A nanobody against a pentatricopeptide repeat protein

The starting design was a nanobody of 119 residues, modelled against a largely helical surface of a pentatricopeptide repeat-containing protein from flowering plants (Mesangiospermae).

Target sequence: MLLYGCPPNVVTLLSLIDGYCRIGWVDHGLDLLHEMKARHVPANLYTFSVLISALCKSNRLQEAHNLLRLLKQSDIVPQSFVYNPVIDGYCKSGNIDEANALVAEMEEKGKPDKLTFTILIIGHCMKGRTPEAIGIFYRMLEAGCTPDDITIRTLSSCLLKAGMPSEASHIKETIFENQSTLLKKSYHESINSDKSIPVH

Starting design: EVQLVESGGGVVQPGGSLRLSCAASGFRSKNIMISWVRQAPGKGPEWVSSIVWISGKKMYADSVKGRFTISRDNSKNTLYLQMNSLRPEDTALYYCAKDLIFFFSRRRSSQGTLVTVSS

Predicted complex (target, then binder):
Amino acid sequence: MLLYGCPPNVVTLLSLIDGYCRIGWVDHGLDLLHEMKARHVPANLYTFSVLISALCKSNRLQEAHNLLRLLKQSDIVPQSFVYNPVIDGYCKSGNIDEANALVAEMEEKGKPDKLTFTILIIGHCMKGRTPEAIGIFYRMLEAGCTPDDITIRTLSSCLLKAGMPSEASHIKETIFENQSTLLKKSYHESINSDKSIPVH
Amino acid sequence: EVQLVESGGGVVQPGGSLRLSCAASGFRSKNIMISWVRQAPGKGPEWVSSIVWISGKKMYADSVKGRFTISRDNSKNTLYLQMNSLRPEDTALYYCAKDLIFFFSRRRSSQGTLVTVSS
Repeated sequence: MLLYGCPPNVVTLLSLIDGYCRIGWVDHGLDLLHEMKARHVPANLYTFSVLISALCKSNRLQEAHNLLRLLKQSDIVPQSFVYNPVIDGYCKSGNIDEANALVAEMEEKGKPDKLTFTILIIGHCMKGRTPEAIGIFYRMLEAGCTPDDITIRTLSSCLLKAGMPSEASHIKETIFENQSTLLKKSYHESINSDKSIPVH
Repeated sequence: EVQLVESGGGVVQPGGSLRLSCAASGFRSKNIMISWVRQAPGKGPEWVSSIVWISGKKMYADSVKGRFTISRDNSKNTLYLQMNSLRPEDTALYYCAKDLIFFFSRRRSSQGTLVTVSS
């Protein structure tokens, strides 16, 4: 009867993948993705993100990373919400260098977002990589992202444990100074098309 | 994009001094941290020192505290590493880097500057 039945359309296949992932049946979702590929039915960014997130939740990071590589071979430009679950998984498993490699790749194709920086700061702090965590904090500010309270507390605790109490005490002042600088830059860009380098 | 070019390396006797320079250009924001990283022969890279550009806040690895001083000259957009009381274990290729966490995973655009401390 499969020969005479209507084959599942793209919407049906995508809905089944989402449904399987929601109930934790990730392998059934992966089987459907492979069937879509065999039928030359393109999966969309949402489908990849659901499968990657489900694999990360199941602690199957290498498979999630392989799906991310597969997505990169397509015409779809991967975005931060697809990268972030894999980056977070590597941070939590202690594979900080793998997380850093993914962020470097992410910067070539797009931009890290606030969640990306948050994941990286917390992950580096948990592994005692304090200078790197501070560097990510300043990178986050450069990108116009403001850390949330949890990120600020985590970084401050990390700095105190590393014997850097003066740096810990200045985090909020640094955020305030950065917000003031960004507001001045945004104002000048809205009324002046000439992008001069800011004075020190 | 930020471009960083190291200079000032050389051969010096133990106990000697040397000043490294890192010429920086292409900043979009002065809320950046720039670091010195060194790599000794046959060893992995090692963080040495960092400075937050706009505030001038400084950080040092325990192995160099009290001997090395990081600084910047805003008028020249240049970062310095003053190295005093040099030891043979300070022999390494020295690099400056904007994104410390990407230094170990990215292709380096500069060759660094070699510091050799020997009798």

All structures, and all judgments of whether an edit raised, lowered or preserved binding, were computed rather than measured. Numbering is sequential along each chain and follows no antibody scheme.

The binder's Leu100, Ile101 and Phe102 lay across the target's helices, while its Met33, Trp47, Val52 and Met59 covered a patch formed by target Pro131, Ile134, Gly135, Tyr138 and Met164. Salt bridges joined binder Lys98, Asp99 and Arg106 to target Glu142, Arg139 and Glu107, respectively. Each trial edited the current lead, meaning the best binder design up to that point.

The first trial, Leu100Arg, replaced a leucine resting on target Pro131 and Glu132. The predicted binding outlook was strongly negative, and the edit was dropped. The variant could not be placed on the target with confidence, so any explanation is tentative, but a long, charged side chain may have fitted poorly against the proline ring.

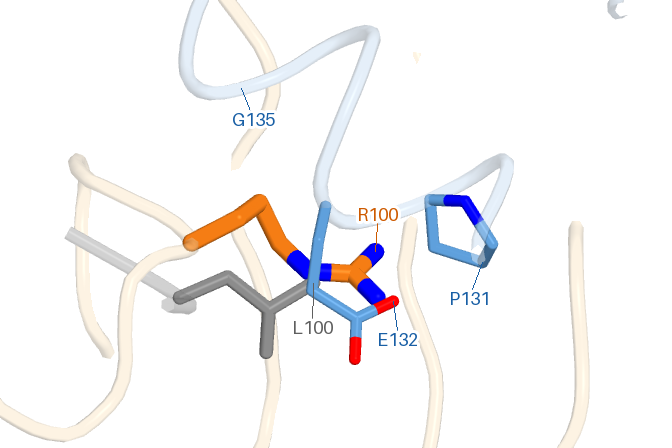
Leu100Arg is shown with the old side chain in gray, the new one in orange, and target Pro131, Glu132 and Gly135 in blue. Here and below, any dashes link polar atoms that lie close in one sampled model; the text counts only contacts that most of the models share.

Ile32Ala shortened a side chain that only grazed target Tyr138 and Glu142. The edit was predicted to make the binder more potent at binding, and it was carried forward. The alanine had no lasting contact with the target, but neighboring binder Met33 now reached target Tyr138. Removing bulk may have let the loop settle closer.

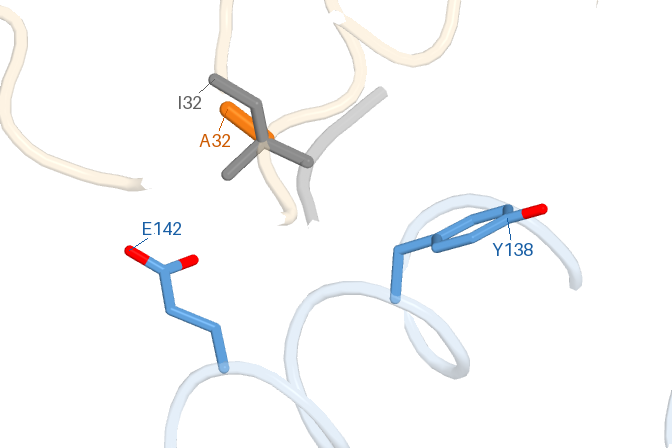
Ile32Ala is shown beside target Tyr138 and Glu142.

Lys57Arg changed a lysine that, in the current lead, hydrogen-bonded to target Thr174. In its presence, modelled binding appeared enhanced, and the edit was kept. The arginine lay against target His170, hydrogen-bonded to it, and formed a salt bridge with target Glu173. Its flat guanidinium group probably combined packing and polar bonding better than lysine's small tip.

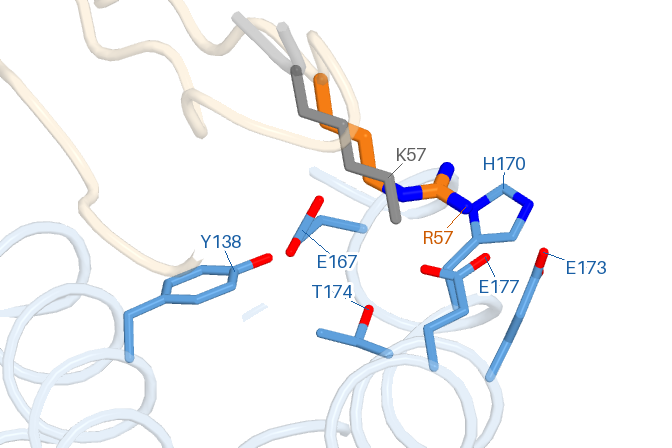
Lys57Arg is shown among target residues including His170, Glu173 and Thr174.

Arg106Leu removed the binder's salt bridge to target Glu107. By prediction, it left the binder about as sticky toward the target as before, and the current lead stood. The leucine only brushed target Ala104, while binder Ile101 gained packing against target Asn100. Either the bridge contributed little or the new packing offset its loss.

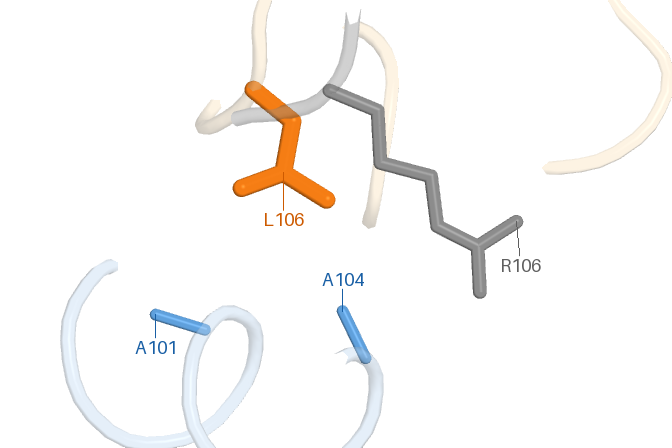
Arg106Leu is shown near target Ala101 and Ala104, with the old binder laid onto the new pose.

Val52Ala trimmed a valine that sat against target Tyr138. The computed outlook for binding was sharply negative, and the valine stayed. The alanine made only glancing contact with target Met164 and Glu167, and the binder shifted, losing hydrogen bonds from its Ser29 and Asn31 to target Glu142 and Asn178. The valine's fit against the aromatic side chain seems to have helped set the whole orientation.

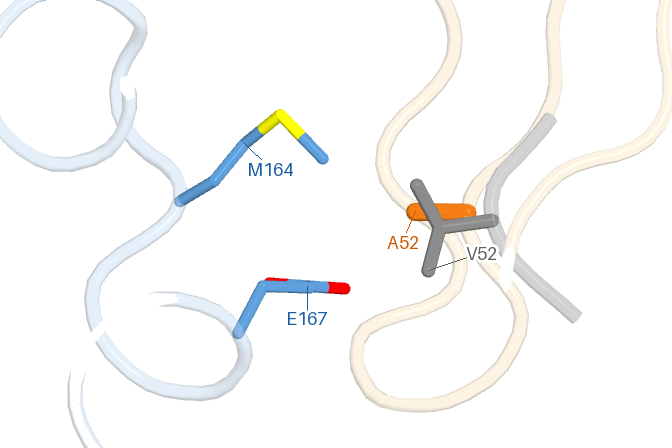
Val52Ala is shown near target Met164 and Glu167, with the old binder superimposed on the new pose.

Phe102Leu exchanged a ring that spanned target Val103, Ala104, Glu107 and Arg139. The variant was expected to bind about as potently as the current lead and was not adopted. Of those partners the leucine kept only Ala104, but binder Ile101 and Ser105 both settled against target Asn100, which may have compensated.

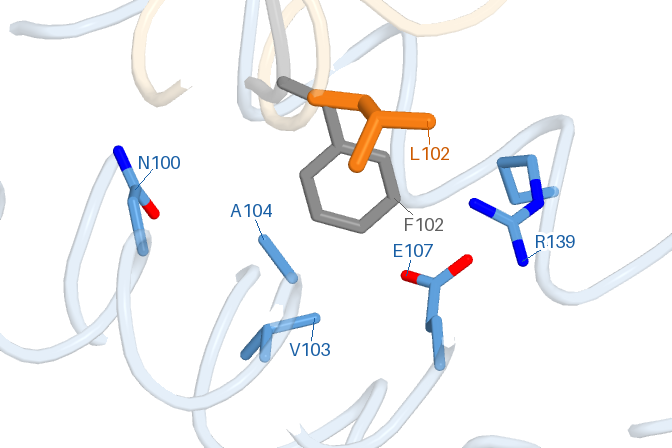
Phe102Leu is shown with target Asn100, Val103, Ala104, Glu107 and Arg139.

Asp99Glu lengthened an acidic residue that leaned on target Arg139 and formed a salt bridge with it. With glutamate present, predicted binding appeared essentially unaffected, and aspartate was retained. The bridge survived, suggesting that the flexible arginine could accommodate either length.

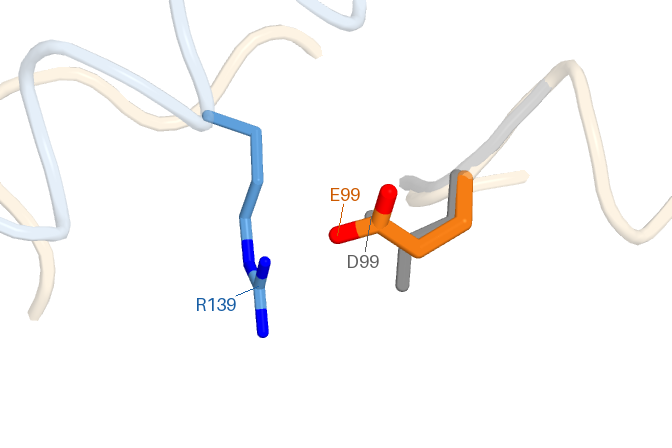
Asp99Glu is shown beside target Arg139.

Asn31Tyr replaced an asparagine hydrogen-bonded to target Asn178. In the model, the binder became neither clearly stickier nor less sticky, and the edit was set aside. The tyrosine lay against target Tyr138, Leu141 and Glu142, and the backbone of binder Ile101 gained a hydrogen bond to target Asn100. The new contacts were apparently worth about as much as the old.

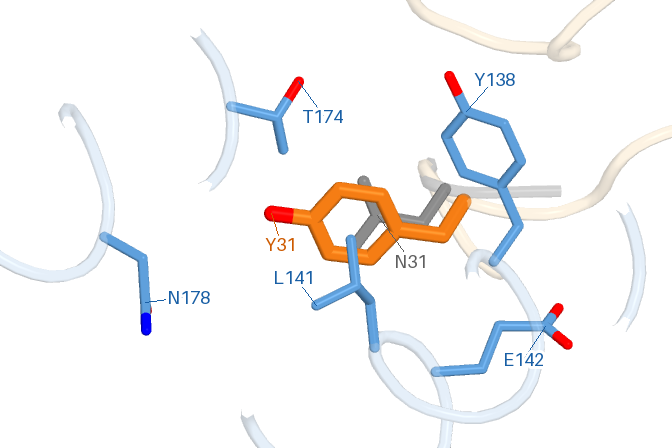
Asn31Tyr is shown with target Tyr138, Leu141, Glu142, Thr174 and Asn178.

Ser105Leu enlarged a serine that scarcely reached target Ala104. The predicted binding outlook was neutral, so the serine remained. The leucine rested on target Asn100 and Ala101, and binder Ile101 also met that asparagine. Covering such a partly polar surface may have offered little hydrophobic reward.

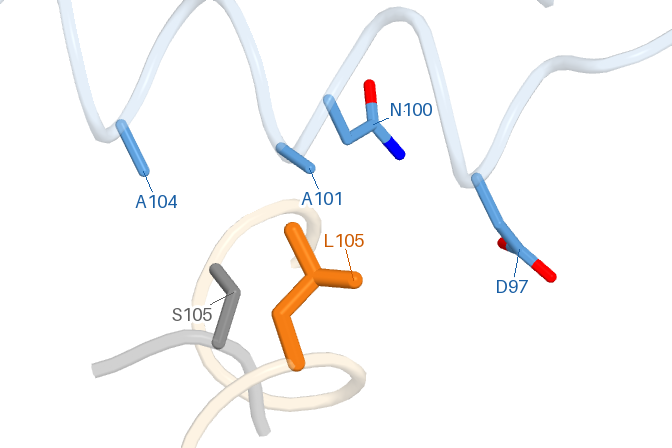
Ser105Leu is shown with target Asp97, Asn100, Ala101 and Ala104.

The next trial combined Ile54Lys, Arg57Phe and Arg106Leu. Binder Ile54 had no regular partner, Arg57 engaged target His170 and Glu173, and Arg106 paired with target Glu107. Together the edits were predicted to make binding more potent, and all three entered the current lead.

Binder Lys54 remained free of the target, Phe57 lay against target Glu167 and His170, and Leu106 met target Ala101. Binder Ser105 gained packing and a hydrogen bond with target Asp97, and binder Ile101 closed against target Asn100, while binder Asn31 and Met59 let go of target Asn178 and Met164. An aromatic ring beside histidine and a better seated loop around Ser105 are plausible reasons. No single edit can take the credit, and Arg106Leu alone had been neutral.

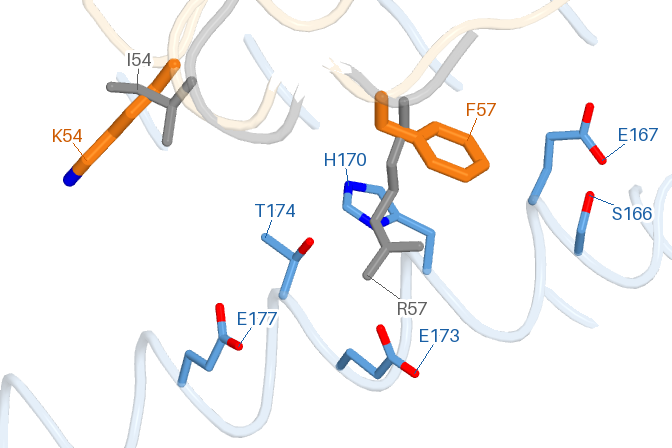
Arg57Phe and Ile54Lys are shown with target residues including Glu167, His170 and Glu173.

Ile101Gly deleted a side chain nestled among target Asn100, His124, Glu132 and Ile136. With glycine there, computed binding appeared diminished, and the edit was rejected. Those contacts became marginal, and binder Ser105 lost part of its hold. Binder Phe102 found target Phe117 and Leu120, but this apparently could not make up for the vacated hollow.

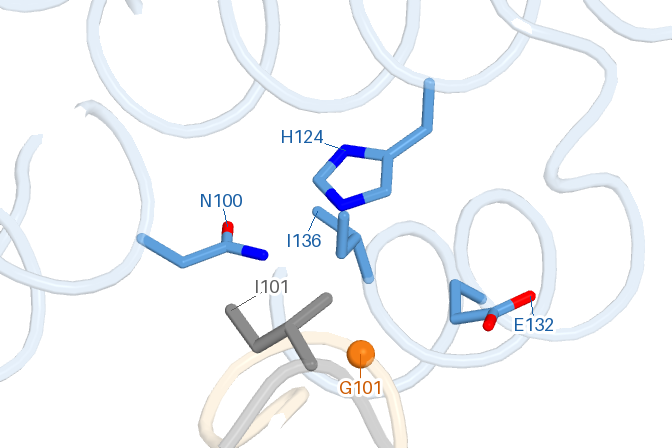
Ile101Gly is shown among target Asn100, His124, Glu132 and Ile136.

Ala32Asn altered an alanine that just skimmed target Glu142. The edit was predicted to render the binder less sticky, and alanine stayed. The asparagine touched the glutamate just as lightly, so local contacts did not explain the result. Binder Ser105, however, lost its hydrogen bonds to target Asp97 and Asn100. Since alanine had also outranked isoleucine, extra bulk here may have disturbed the loops indirectly.

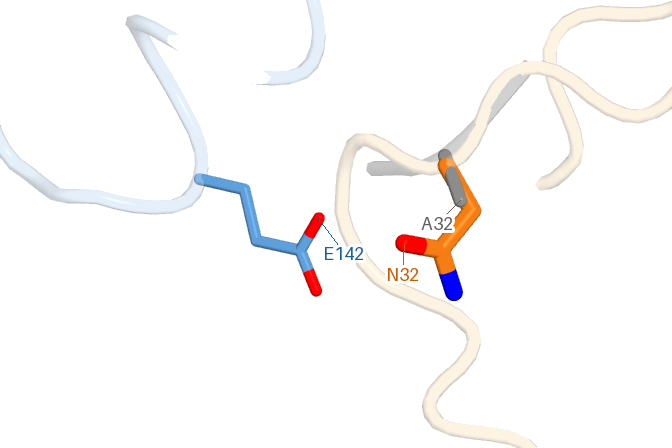
Ala32Asn is shown beside target Glu142.

Phe57Tyr added a hydroxyl to the ring lying on target Glu167 and His170. The modelled binding outlook was neutral, and phenylalanine was retained. The tyrosine preserved the packing and hydrogen-bonded to the backbone of target Ser166 and Glu167. Those bonds may only have repaid the cost of taking the polar groups out of water.

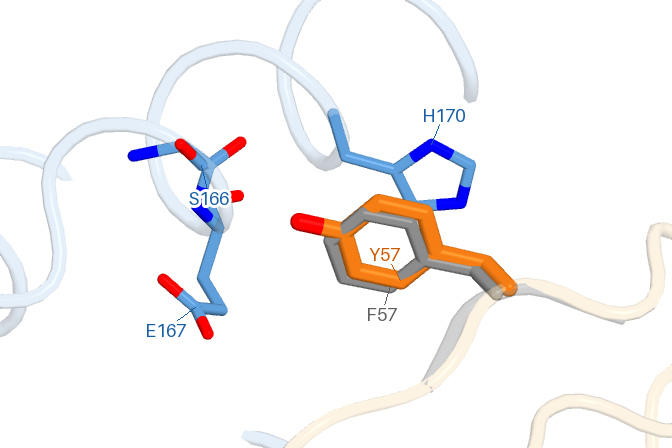
Phe57Tyr is shown with target Ser166, Glu167 and His170.

Ser105Gly removed a side chain that by now both touched and hydrogen-bonded to target Asp97 and Asn100. The variant was expected to bind less potently than the current lead and was discarded. Glycine held no stable contact, and binder Ile101 drew away from target Asn100. Lost bonds and a looser backbone could both have contributed. Leucine had been tolerated here, but it supplied packing and was tried before the serine had these partners.

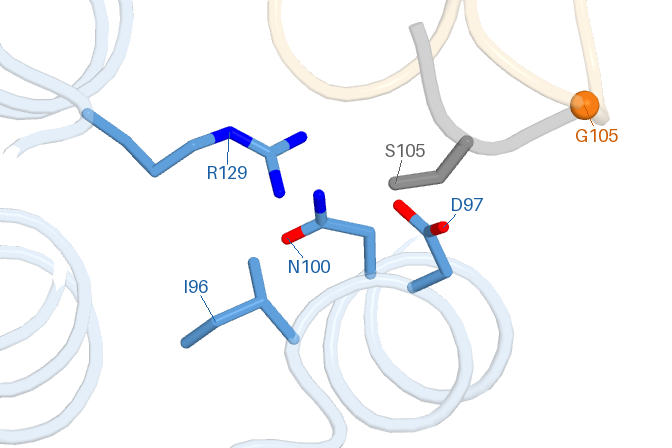
Ser105Gly is shown with target Ile96, Asp97, Asn100 and Arg129.

Lys30Pro replaced a lysine with no persistent partner on the target. In the presence of proline, predicted binding appeared little changed, and the current lead stood. The proline also stayed clear of the target, and the loop seemed to tolerate its stiffer backbone.

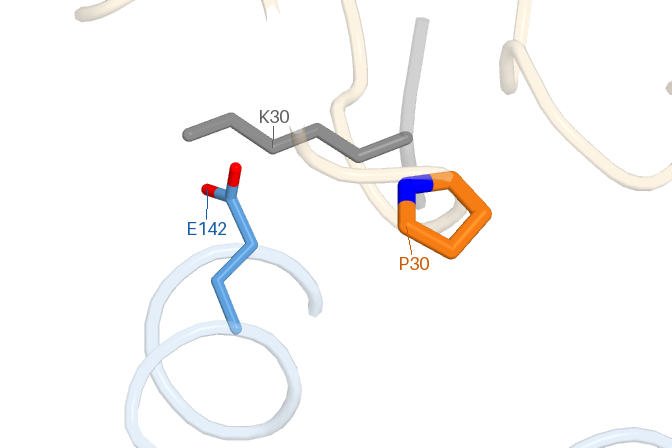
Lys30Pro is shown with target Glu142.

Leu106Ile reshaped the side chain resting on target Ala101. It rendered the binder less sticky in the prediction, so leucine was kept. The isoleucine only grazed target Ala101 and Ala104. As the two residues are equal in size, branching nearer the backbone probably spoiled the fit against the helix.

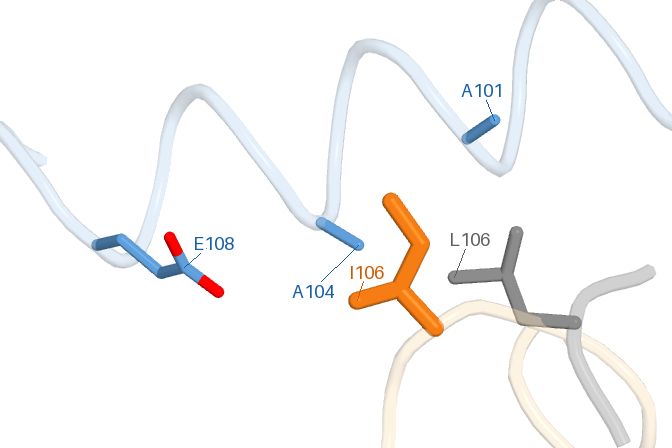
Leu106Ile is shown near target Ala101, Ala104 and Glu108, with the old binder laid onto the new pose.

Asn31Thr changed an asparagine that now made only faint contact with target Tyr138, Leu141 and Glu142. The computed binding outlook was neutral, and the edit was not taken up. Threonine met the same residues just as faintly, while binder Phe102 gained contact with target Arg139. Like the earlier tyrosine, it suggested a permissive position.

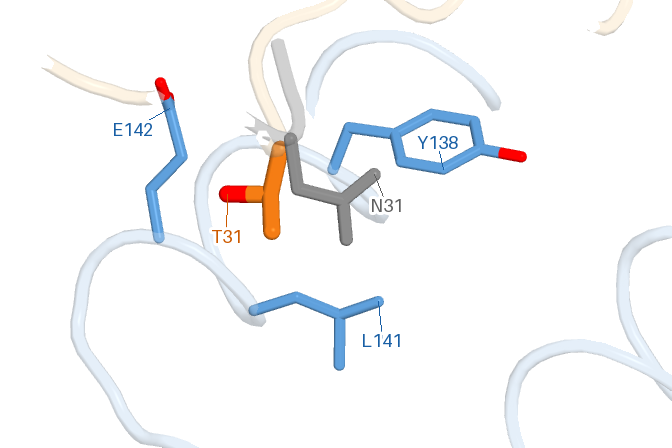
Asn31Thr is shown with target Tyr138, Leu141 and Glu142.

Leu100Asn put a polar residue of similar size in place of the binder leucine on target Pro131 and Glu132. It was predicted to make the binder far less potent at binding and was rejected. The new side chain found no steady partner, the binder shifted, and its Met33, Met59 and Ile101 each lost some packing. Taken with the arginine result, this pointed to a need for a nonpolar anchor here.

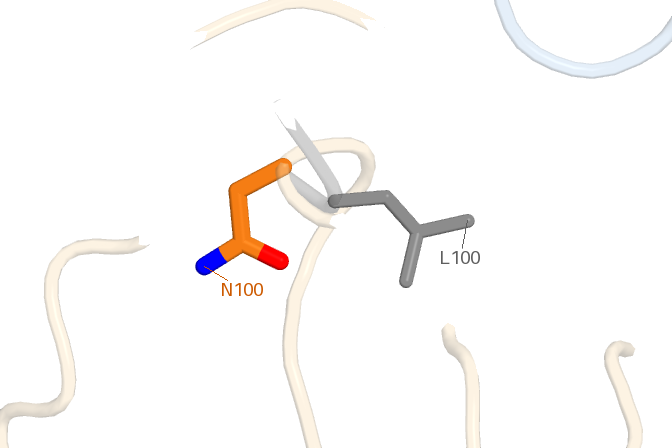
Leu100Asn is shown with the old binder laid onto the new pose and no target residue near enough to draw.

The best design overall carried Ile32Ala, Ile54Lys, Lys57Phe (by way of arginine) and Arg106Leu. It ranked far above the start in predicted binding, and its interface was modelled with confidence.

Final design: EVQLVESGGGVVQPGGSLRLSCAASGFRSKNAMISWVRQAPGKGPEWVSSIVWKSGFKMYADSVKGRFTISRDNSKNTLYLQMNSLRPEDTALYYCAKDLIFFFSLRRSSQGTLVTVSS

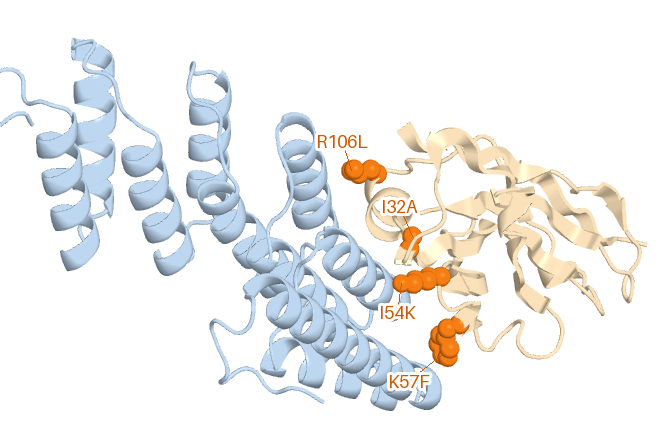
The final complex is shown with the target pale blue, the binder pale orange, and side chains that differ from the start as orange spheres.

For this target, the predictions favored a binder built on nonpolar anchors: Leu100 on target Pro131 and Glu132, Val52 on target Tyr138, and Ile101 among target Asn100, His124, Glu132 and Ile136. Binder Met33, Trp47, Met59 and Phe104 extended the packing and Lys98 paired with target Glu142, though none of these was varied.

Around that core, they favored a small residue at binder position 32, a flat side chain at 57 against target His170, a serine at 105 bonded to target Asp97 and Asn100, and leucine over isoleucine at 106. Binder positions 30, 31, 99 and 102 accepted the substitutions tried without a clear gain. The changes to avoid, on these predictions, were charge or polarity at binder position 100, shrinking 52 or 101, enlarging 32, and stripping the side chain from 105.